Designing a minibinder against a Homologous-pairing protein 2 winged helix domain-containing protein

The target is a bacterial Homologous-pairing protein 2 winged helix domain-containing protein.

Target sequence: MGGLPKELSRVFCSYNIESWQTVDFWDKVKLLKVVDSNVNYQSVYRLILRLVKDGYLTVDVAKSRYGQTTYTEAENLHDLRSQFCIESTSTLQELNLKKEEFESENKLLEEEVKALEDLKNQFPDIQFKIEQLRQTKIQDYELLKIKIRAISSLIDYLCT

Starting binder, the first parent: MSRRERSRRRQRRALRAVLEIAERASEGASPERARRIFERMFVIALFLLQVFAEEEERERRRQ

Here is the predicted structure of the unmutated complex.
Amino acid sequence: MGGLPKELSRVFCSYNIESWQTVDFWDKVKLLKVVDSNVNYQSVYRLILRLVKDGYLTVDVAKSRYGQTTYTEAENLHDLRSQFCIESTSTLQELNLKKEEFESENKLLEEEVKALEDLKNQFPDIQFKIEQLRQTKIQDYELLKIKIRAISSLIDYLCT
Amino acid sequence: MSRRERSRRRQRRALRAVLEIAERASEGASPERARRIFERMFVIALFLLQVFAEEEERERRRQ
Repeated sequence: MGGLPKELSRVFCSYNIESWQTVDFWDKVKLLKVVDSNVNYQSVYRLILRLVKDGYLTVDVAKSRYGQTTYTEAENLHDLRSQFCIESTSTLQELNLKKEEFESENKLLEEEVKALEDLKNQFPDIQFKIEQLRQTKIQDYELLKIKIRAISSLIDYLCT
Repeated sequence: MSRRERSRRRQRRALRAVLEIAERASEGASPERARRIFERMFVIALFLLQVFAEEEERERRRQ
């Protein structure tokens, strides 16, 4: 699974959405697009319209200035982003923090796999697509276990 | 119920389902773990919306 949700969700995590045209969303998605992504302009446009219909984006009243439609995030999207996207950094403790991040990532992958199994049961009409994503998460989980073992060995070596 | 009304209902149902899962998965979690859980569930929600949009586009082209 690759594609639009990852790139667009990174856009929503990276930027506050205020008075954006569809092309502004698309330009950011293009910057984040991976090589084998199947995201396209129409997909982004349709998702924007659905987010408006579901109350996560609002259409700006100022569109009469230029005839161009612009969108601004609704409060509930802003609040949700504020809960997710908090960062702090320190260079010296990076190895231990990286290991903790890898371990936290594995726990998150476990929750994602559980969520996708539940959603597969709730939405059987798209279960094949959901299962494809679930298998990708399982593969990511196994790869990350290998990385955790490697960084743990490095930390052990350095702490001797 | 029209196809558009069914589509909107499915989307709302999916978003509610993902939100409920996120809330349950984050019960008792530290603030940092809860934040990351919600980020992941947000991506899953957008994935479901994209899948629904692609199915609706394919159905329109066939008709």

Every structure and outcome here comes from a computed prediction, and none from an assay.

Round 1. Would the F38R/E39R/F47A variant lose grip on the target? Result: Yes, its predicted grip loosens sharply, and the parent stays. The variant cannot be placed reliably on the target. In the parent, binder F47 rests against target K129, I130 and L133, while F38 and E39 make no lasting contact. Losing the ring at 47 is a plausible cause, though the new arginines may also matter.

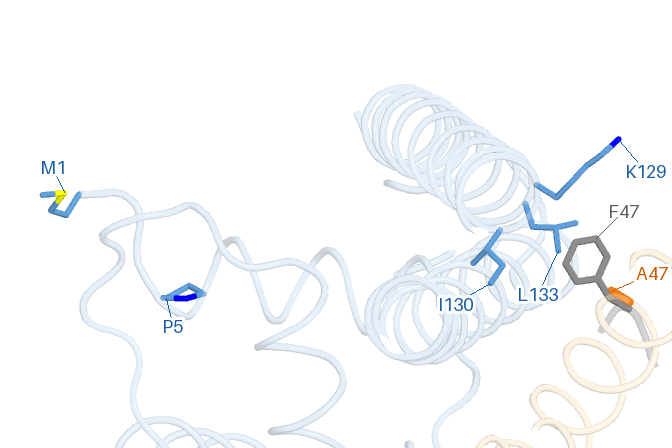
F47A near target K129, I130 and L133, with the old side chain gray, the new one orange and target residues blue. The close-ups each come from a single predicted structure, whose polar contacts are dashed; the text follows the consensus of the predictions, so the two can differ.

Round 2. Does A25W/V51H make this a weaker binder? Result: Yes, it is predicted to be far weaker, with no dependable binding position. In the parent, binder A25 grazes target E111, and V51 sits against target I126 and K129. Tryptophan may be too bulky, or histidine too polar beside an isoleucine, but the two effects cannot be separated.

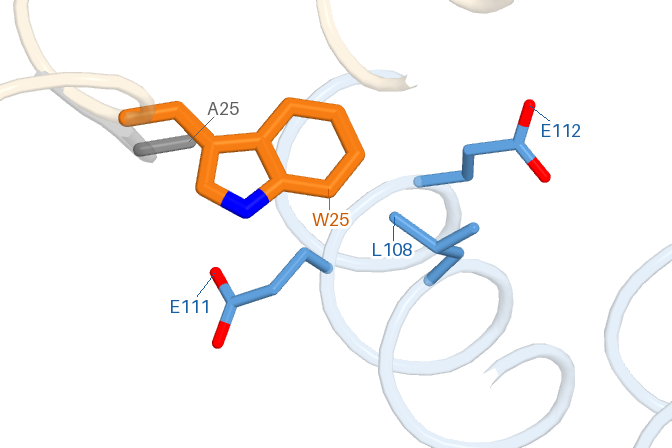
A25W with target L108, E111 and E112.

Round 3. Does A25G/F38I/I44V bind less or more avidly than the parent? Result: Much less avidly, by prediction. Shortening binder I44 to valine keeps target L116 but gives up E112. Binder residues 25 and 41 both lose touch with target E111, and 38 stays out of contact. Thinner packing could contribute, as could glycine's tendency to destabilize a helix.

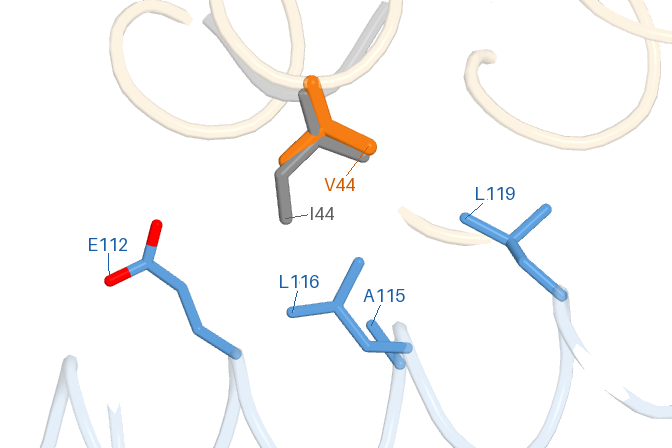
I44V with target E112, A115, L116 and L119.

Round 4. If R10K/R13M were made, would it lose grip? Result: Yes, its modelled grip loosens. On the binder's first helix, K10 preserves the salt bridge to target D125. M13, however, loses arginine's hydrogen bond to the backbone of target Q122 and only brushes F123, which also parts from binder A14. That makes position 13 the likelier source of the loss.

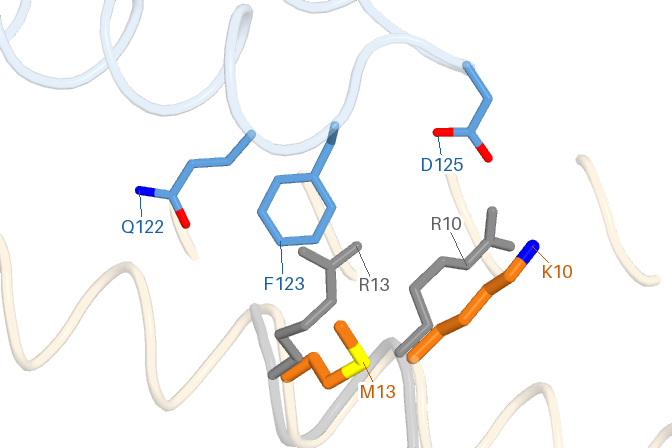
R10K and R13M with target Q122, F123 and D125.

Round 5. Does E27A/F42P weaken the binder? Result: No, it is predicted to bind more strongly, and it becomes the parent. Neither binder position, 27 in the loop or 42 in the second helix, holds a target contact before or after. Binder R40 stops nestling against target E112 and comes near the like-charged K137. These contacts do not explain the gain, and proline usually strains a helix.

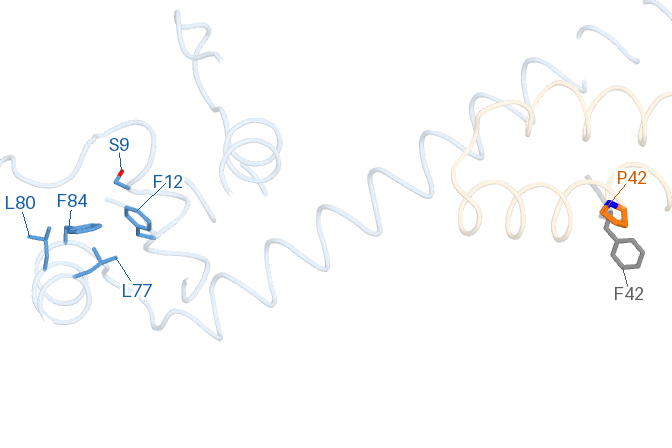
F42P with target S9, F12, L77, L80 and F84.

Round 6. Does A25Q/P42K bind less or more avidly than the new parent? Result: More avidly, in the prediction, and both substitutions carry forward. Where binder A25 hardly reached target E111, glutamine lies against it and hydrogen bonds to its side chain and backbone. Binder R40 settles back against target E112, away from K137. Binder K42 makes no lasting contact, but removing proline may steady the helix, so either substitution could contribute.

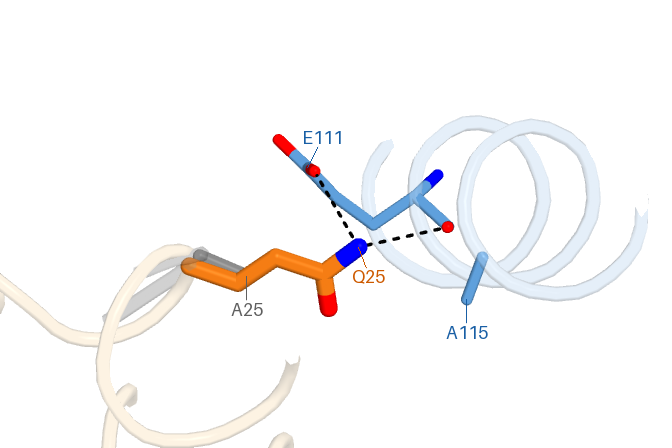
A25Q with target E111 and A115.

Round 7. Would A14F/I21S/F47L lose grip on the target? Result: Yes, its grip is expected to loosen. Binder I21 spans target A115, D118 and L119, whereas serine just skims A115. Binder L47 retains only target L133, and F14 meets target F123 as alanine did. The binder also loses Q25's hydrogen bonds and R24's salt bridge to target D118. Reduced nonpolar coverage at 21 and 47 is a likely explanation.

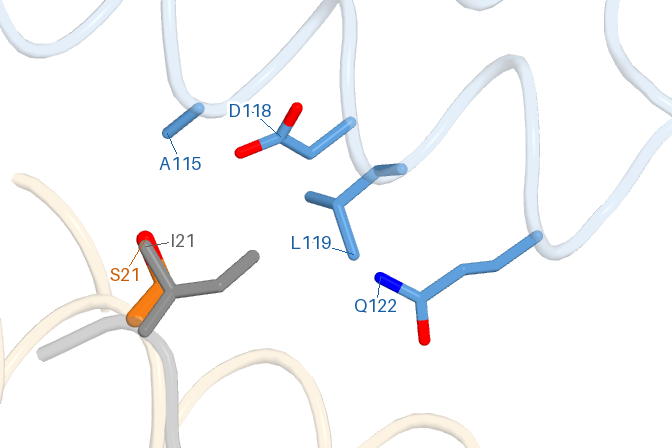
I21S with target A115, D118, L119 and Q122.

Round 8. Does F47I/E55R make a weaker binder? Result: Yes, predicted binding is weaker. Binder I47 keeps target L133 but no longer reaches K129 or I130. Binder R55 replaces a like-charge pairing with a hydrogen bond to the backbone of target D125, yet binder R10 loses its salt bridge to that same residue. An attractive charge swap can thus come with the loss of an existing interaction.

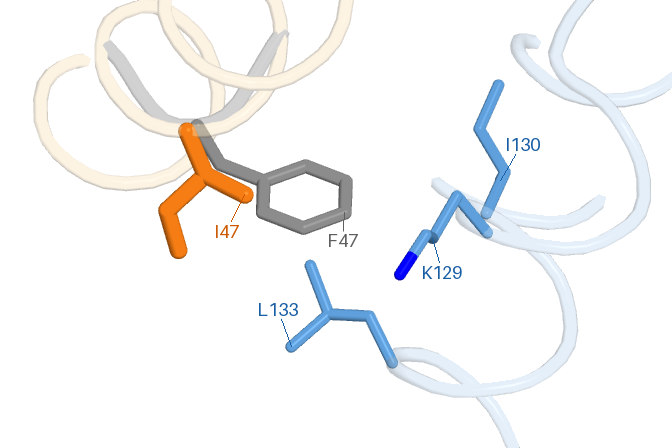
F47I with target K129, I130 and L133.

Round 9. Does R12E/Q25L/F52I bind less or more avidly? Result: About equally avidly, as computed, so the parent stays. Binder L25 still leans on target E111, without hydrogen bonds. Binder I52 loses target F123 and scarcely meets I126, while position 12 remains out of contact. Binder E55 no longer sits near target D125, and easing that repulsion may offset the losses.

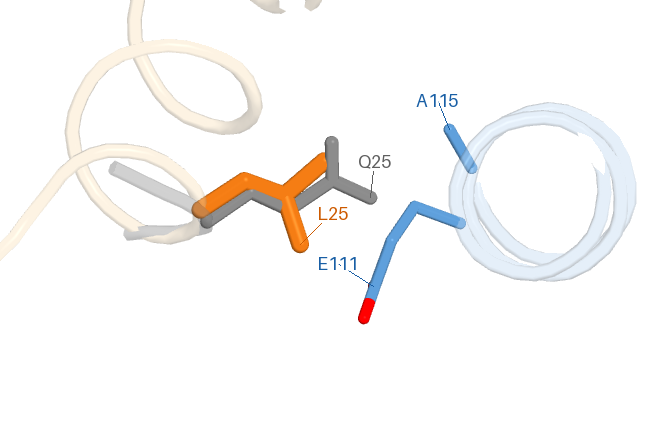
Q25L with target E111 and A115.

Round 10. If R13V/R36W were made, would its hold slip? Result: Yes, its predicted hold loosens. Binder V13 still touches target F123, and W36 still touches target L108. Gone are the arginines' hydrogen bonds to target S104 and the Q122 backbone, along with the salt bridge to E105. Those polar links may matter, though this round cannot say which.

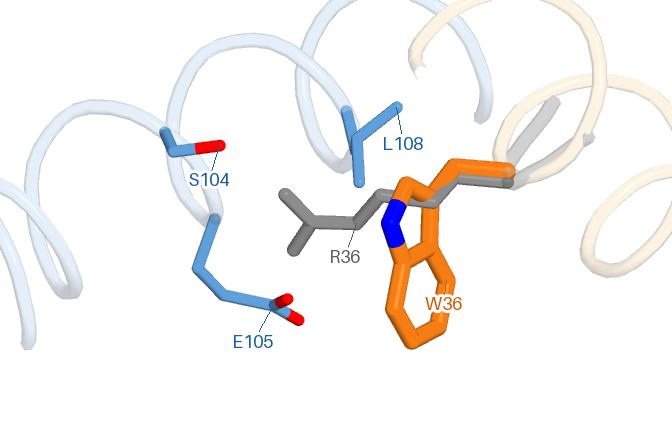
R36W with target S104, E105 and L108.

Round 11. Does V18P/F47Y/L48N weaken binding? Result: Yes, predicted binding is far weaker, and no trustworthy bound arrangement emerges. In the parent, binder V18 and L48 both meet target L119, and F47 and L48 share target I130. Proline may disrupt the first helix, and asparagine is a poor match for a nonpolar patch. The tyrosine's part cannot be read here.

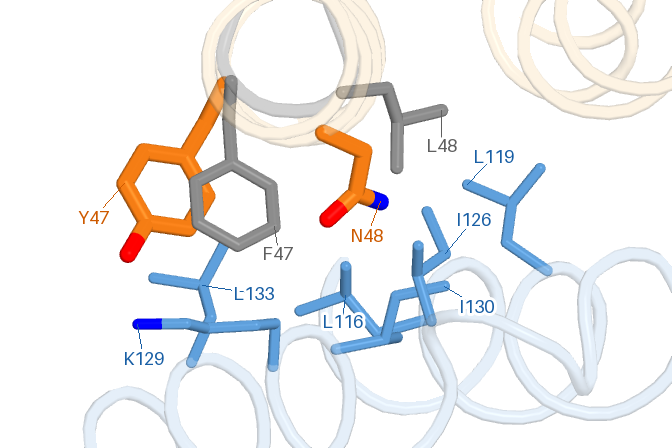
L48N and F47Y, overlaid on the parent's pose, with target L116, L119, I126, K129, I130 and L133.

Round 12. Does A17S/F52W bind less or more avidly than the parent? Result: Predicted binding is about equal, and neither substitution is kept. Binder S17 stays against target F123 and adds a hydrogen bond to Q122. Binder W52 keeps target F123 and I126 and adds one to D125. The new bonds bring no evident gain, perhaps because they only replace bonds to water.

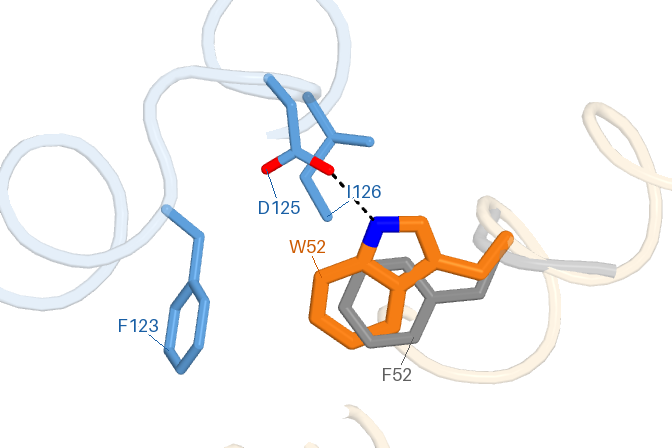
F52W with target F123, D125 and I126.

Round 13. Would the I21Y/R36K variant lose grip? Result: Yes, its computed grip loosens. Binder Y21 trades target D118 and L119 for K114 and a hydrogen bond to the A115 backbone. Binder K36 keeps only target L108, despite its positive charge. Binder A17 also leaves target F123, and Q25 loses its hydrogen bonds to target E111, suggesting that the larger ring unsettles the first helix's fit.

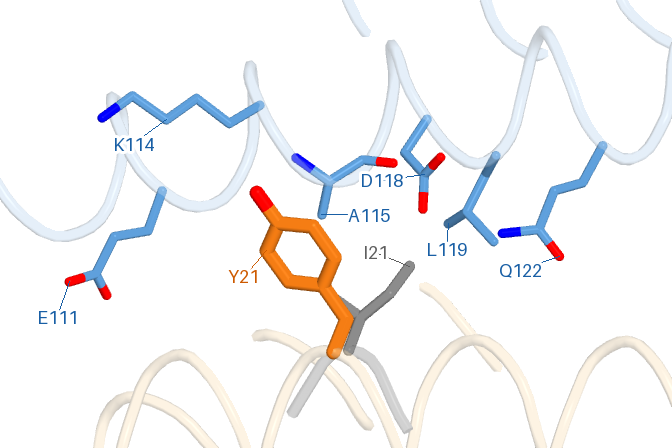
I21Y with target K114, A115, D118 and L119.

Round 14. Does Q25L/R40Q make this a weaker binder? Result: Yes, it is expected to be weaker. Binder R40 forms salt bridges with target E105 and E112 and lies along L108. Neutral glutamine merely rests against target E112, which also slips away from binder I44. Since Q25L was tolerated in round 9, albeit in different company, the lost charge is the stronger suspect.

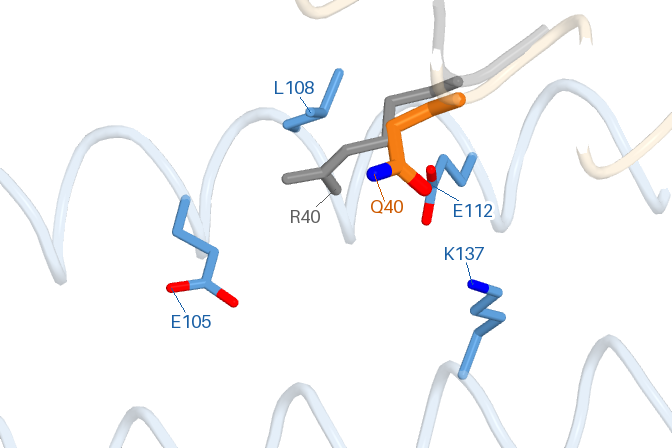
R40Q with target E105, L108, E112 and K137.

Round 15. Does R36L/F47Y bind less or more avidly? Result: About equally avidly, by prediction, and the parent stands. Binder Y47 still covers target K129 and L133, giving up I130 but hydrogen bonding to the K129 backbone. Binder L36 keeps only target L108. Unless the two effects cancel, tyrosine is acceptable at 47 and R36's polar links are dispensable, which points toward binder positions 13 and 21 in rounds 10 and 13, respectively.

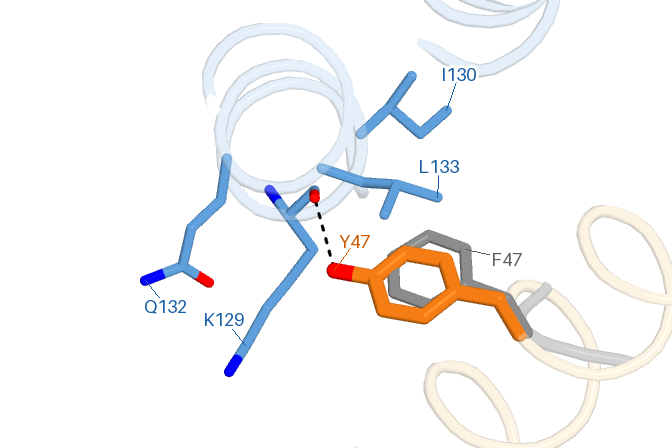
F47Y with target K129, I130, Q132 and L133.

Round 16. If I21A/F47T were made, would it lose grip? Result: Yes, its modelled grip loosens greatly. Binder A21 only grazes target A115, and T47 reaches only target L133. Binder Q25 loses a hydrogen bond to target E111, and R40 approaches the like-charged target K137. As in round 7, shrinking both side chains appears to strip away important packing.

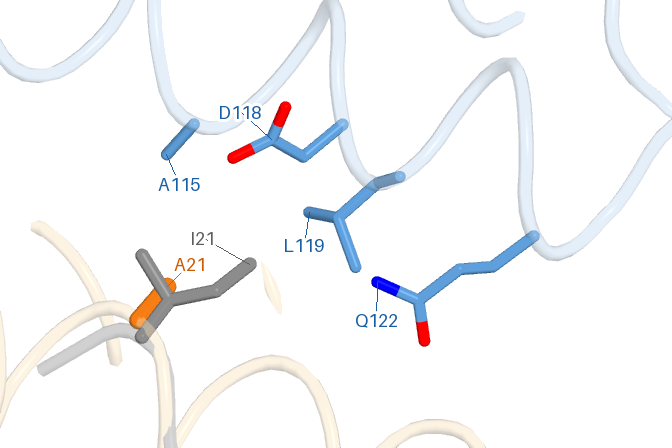
I21A with target A115, D118, L119 and Q122.

Round 17. Does F47Y/L48Q/E54G weaken the binder? Result: Yes, it is predicted to be much weaker, and its placement on the target is uncertain. F47Y was tolerated in round 15, and binder E54 only skims target K129, although glycine could loosen the helix. As in round 11, a polar side chain replaces binder L48 opposite target L119 and I130, a plausible shared cause.

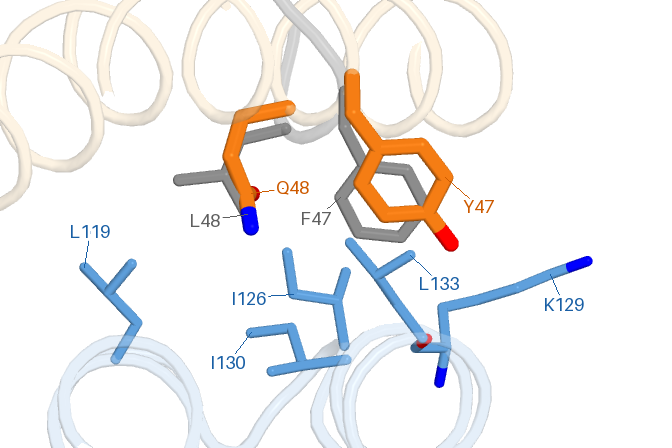
F47Y and L48Q, overlaid on the parent's pose, with target L119, I126, K129, I130 and L133.

Round 18. Does I44Y/E55F bind less or more avidly than the parent? Result: Far less avidly, as modelled. Binder Y44 keeps target E112 and L116, hydrogen bonds to E112 and extends to L133 and K137. Binder F55 hardly meets target D125, and R40 comes away from target L108. The contacts do not explain so large a drop, though tyrosine may crowd a site that suits isoleucine.

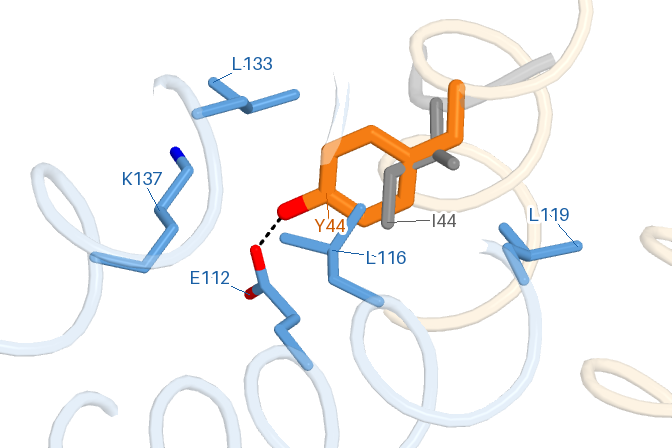
I44Y with target E112, L116, L119, L133 and K137.

Round 19. Would R12E/R33H/F52M lose grip on the target? Result: No, its predicted grip tightens, and it becomes the parent. Binder H33 exchanges arginine's salt bridge to target E111 for a hydrogen bond and tucks against K107 and L108. Target E111 gains contact with binder I37 but loses a hydrogen bond from Q25. Binder M52 preserves contact with target F123 and I126, and E12 stays off the interface. Closer packing around H33 may explain the gain, but no variant isolates it.

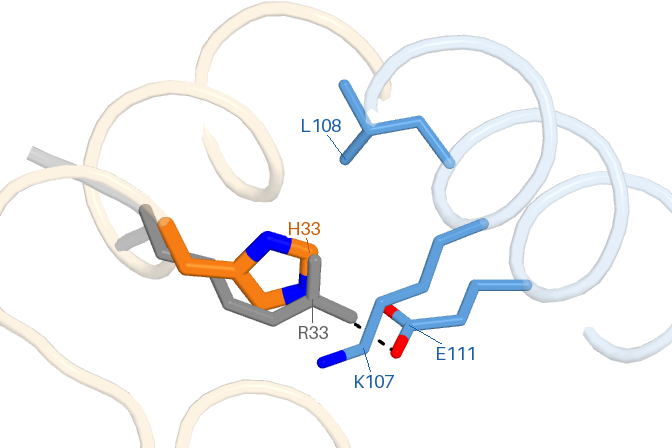
R33H with target K107, L108 and E111.

The round 19 design is the best overall. It carries R12E/A25Q/E27A/R33H/F42K/F52M and is predicted to bind far better than the start, with a confidently modelled interface.

Final sequence: MSRRERSRRRQERALRAVLEIAERQSAGASPEHARRIFERMKVIALFLLQVMAEEEERERRRQ

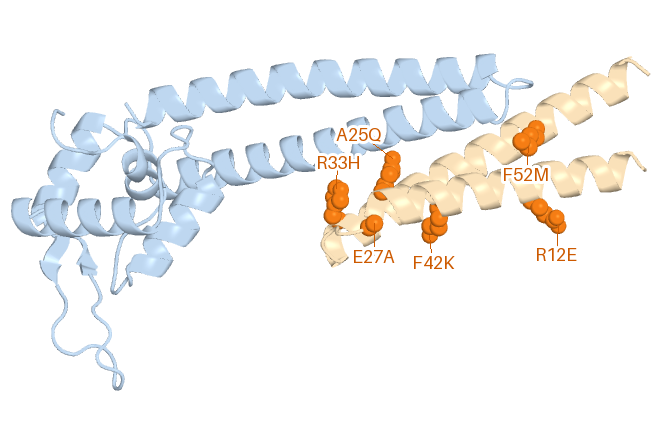
The whole final complex, with the target pale blue, the binder pale orange and side chains that differ from the start as orange spheres.

What does this target want from a binder? The predictions favor two helices that cover its nonpolar surface around A115, L116, L119, F123, I126, I130 and L133. Because substitutions came in groups, the preference at each position is an inference. On the binder, the central contacts appear best served by isoleucine at 21 and 44, leucine at 48 and an aromatic ring, phenylalanine or tyrosine, at 47, supported by V18 and V51. Position 52 accepts several hydrophobic side chains, with methionine in the best design.

Around that patch, the predictions favor arginine at binder position 40, facing target E105 and E112, and at 13, reaching target Q122 and F123. Binder Q25 and H33 each arrived in an improved design and hydrogen bond to target E111, though leucine can be tolerated at 25. Binder R10 and R24 pair with target D125 and D118, respectively, while the charge at binder position 36 seems optional.

The predictions argue against shrinking binder residues 21, 44 or 47, putting tyrosine at 21 or 44, making 48 polar, or removing the arginines at 13 and 40. They also caution against judging a substitution by added hydrogen bonds alone, since several variants gain one and fare no better, or worse.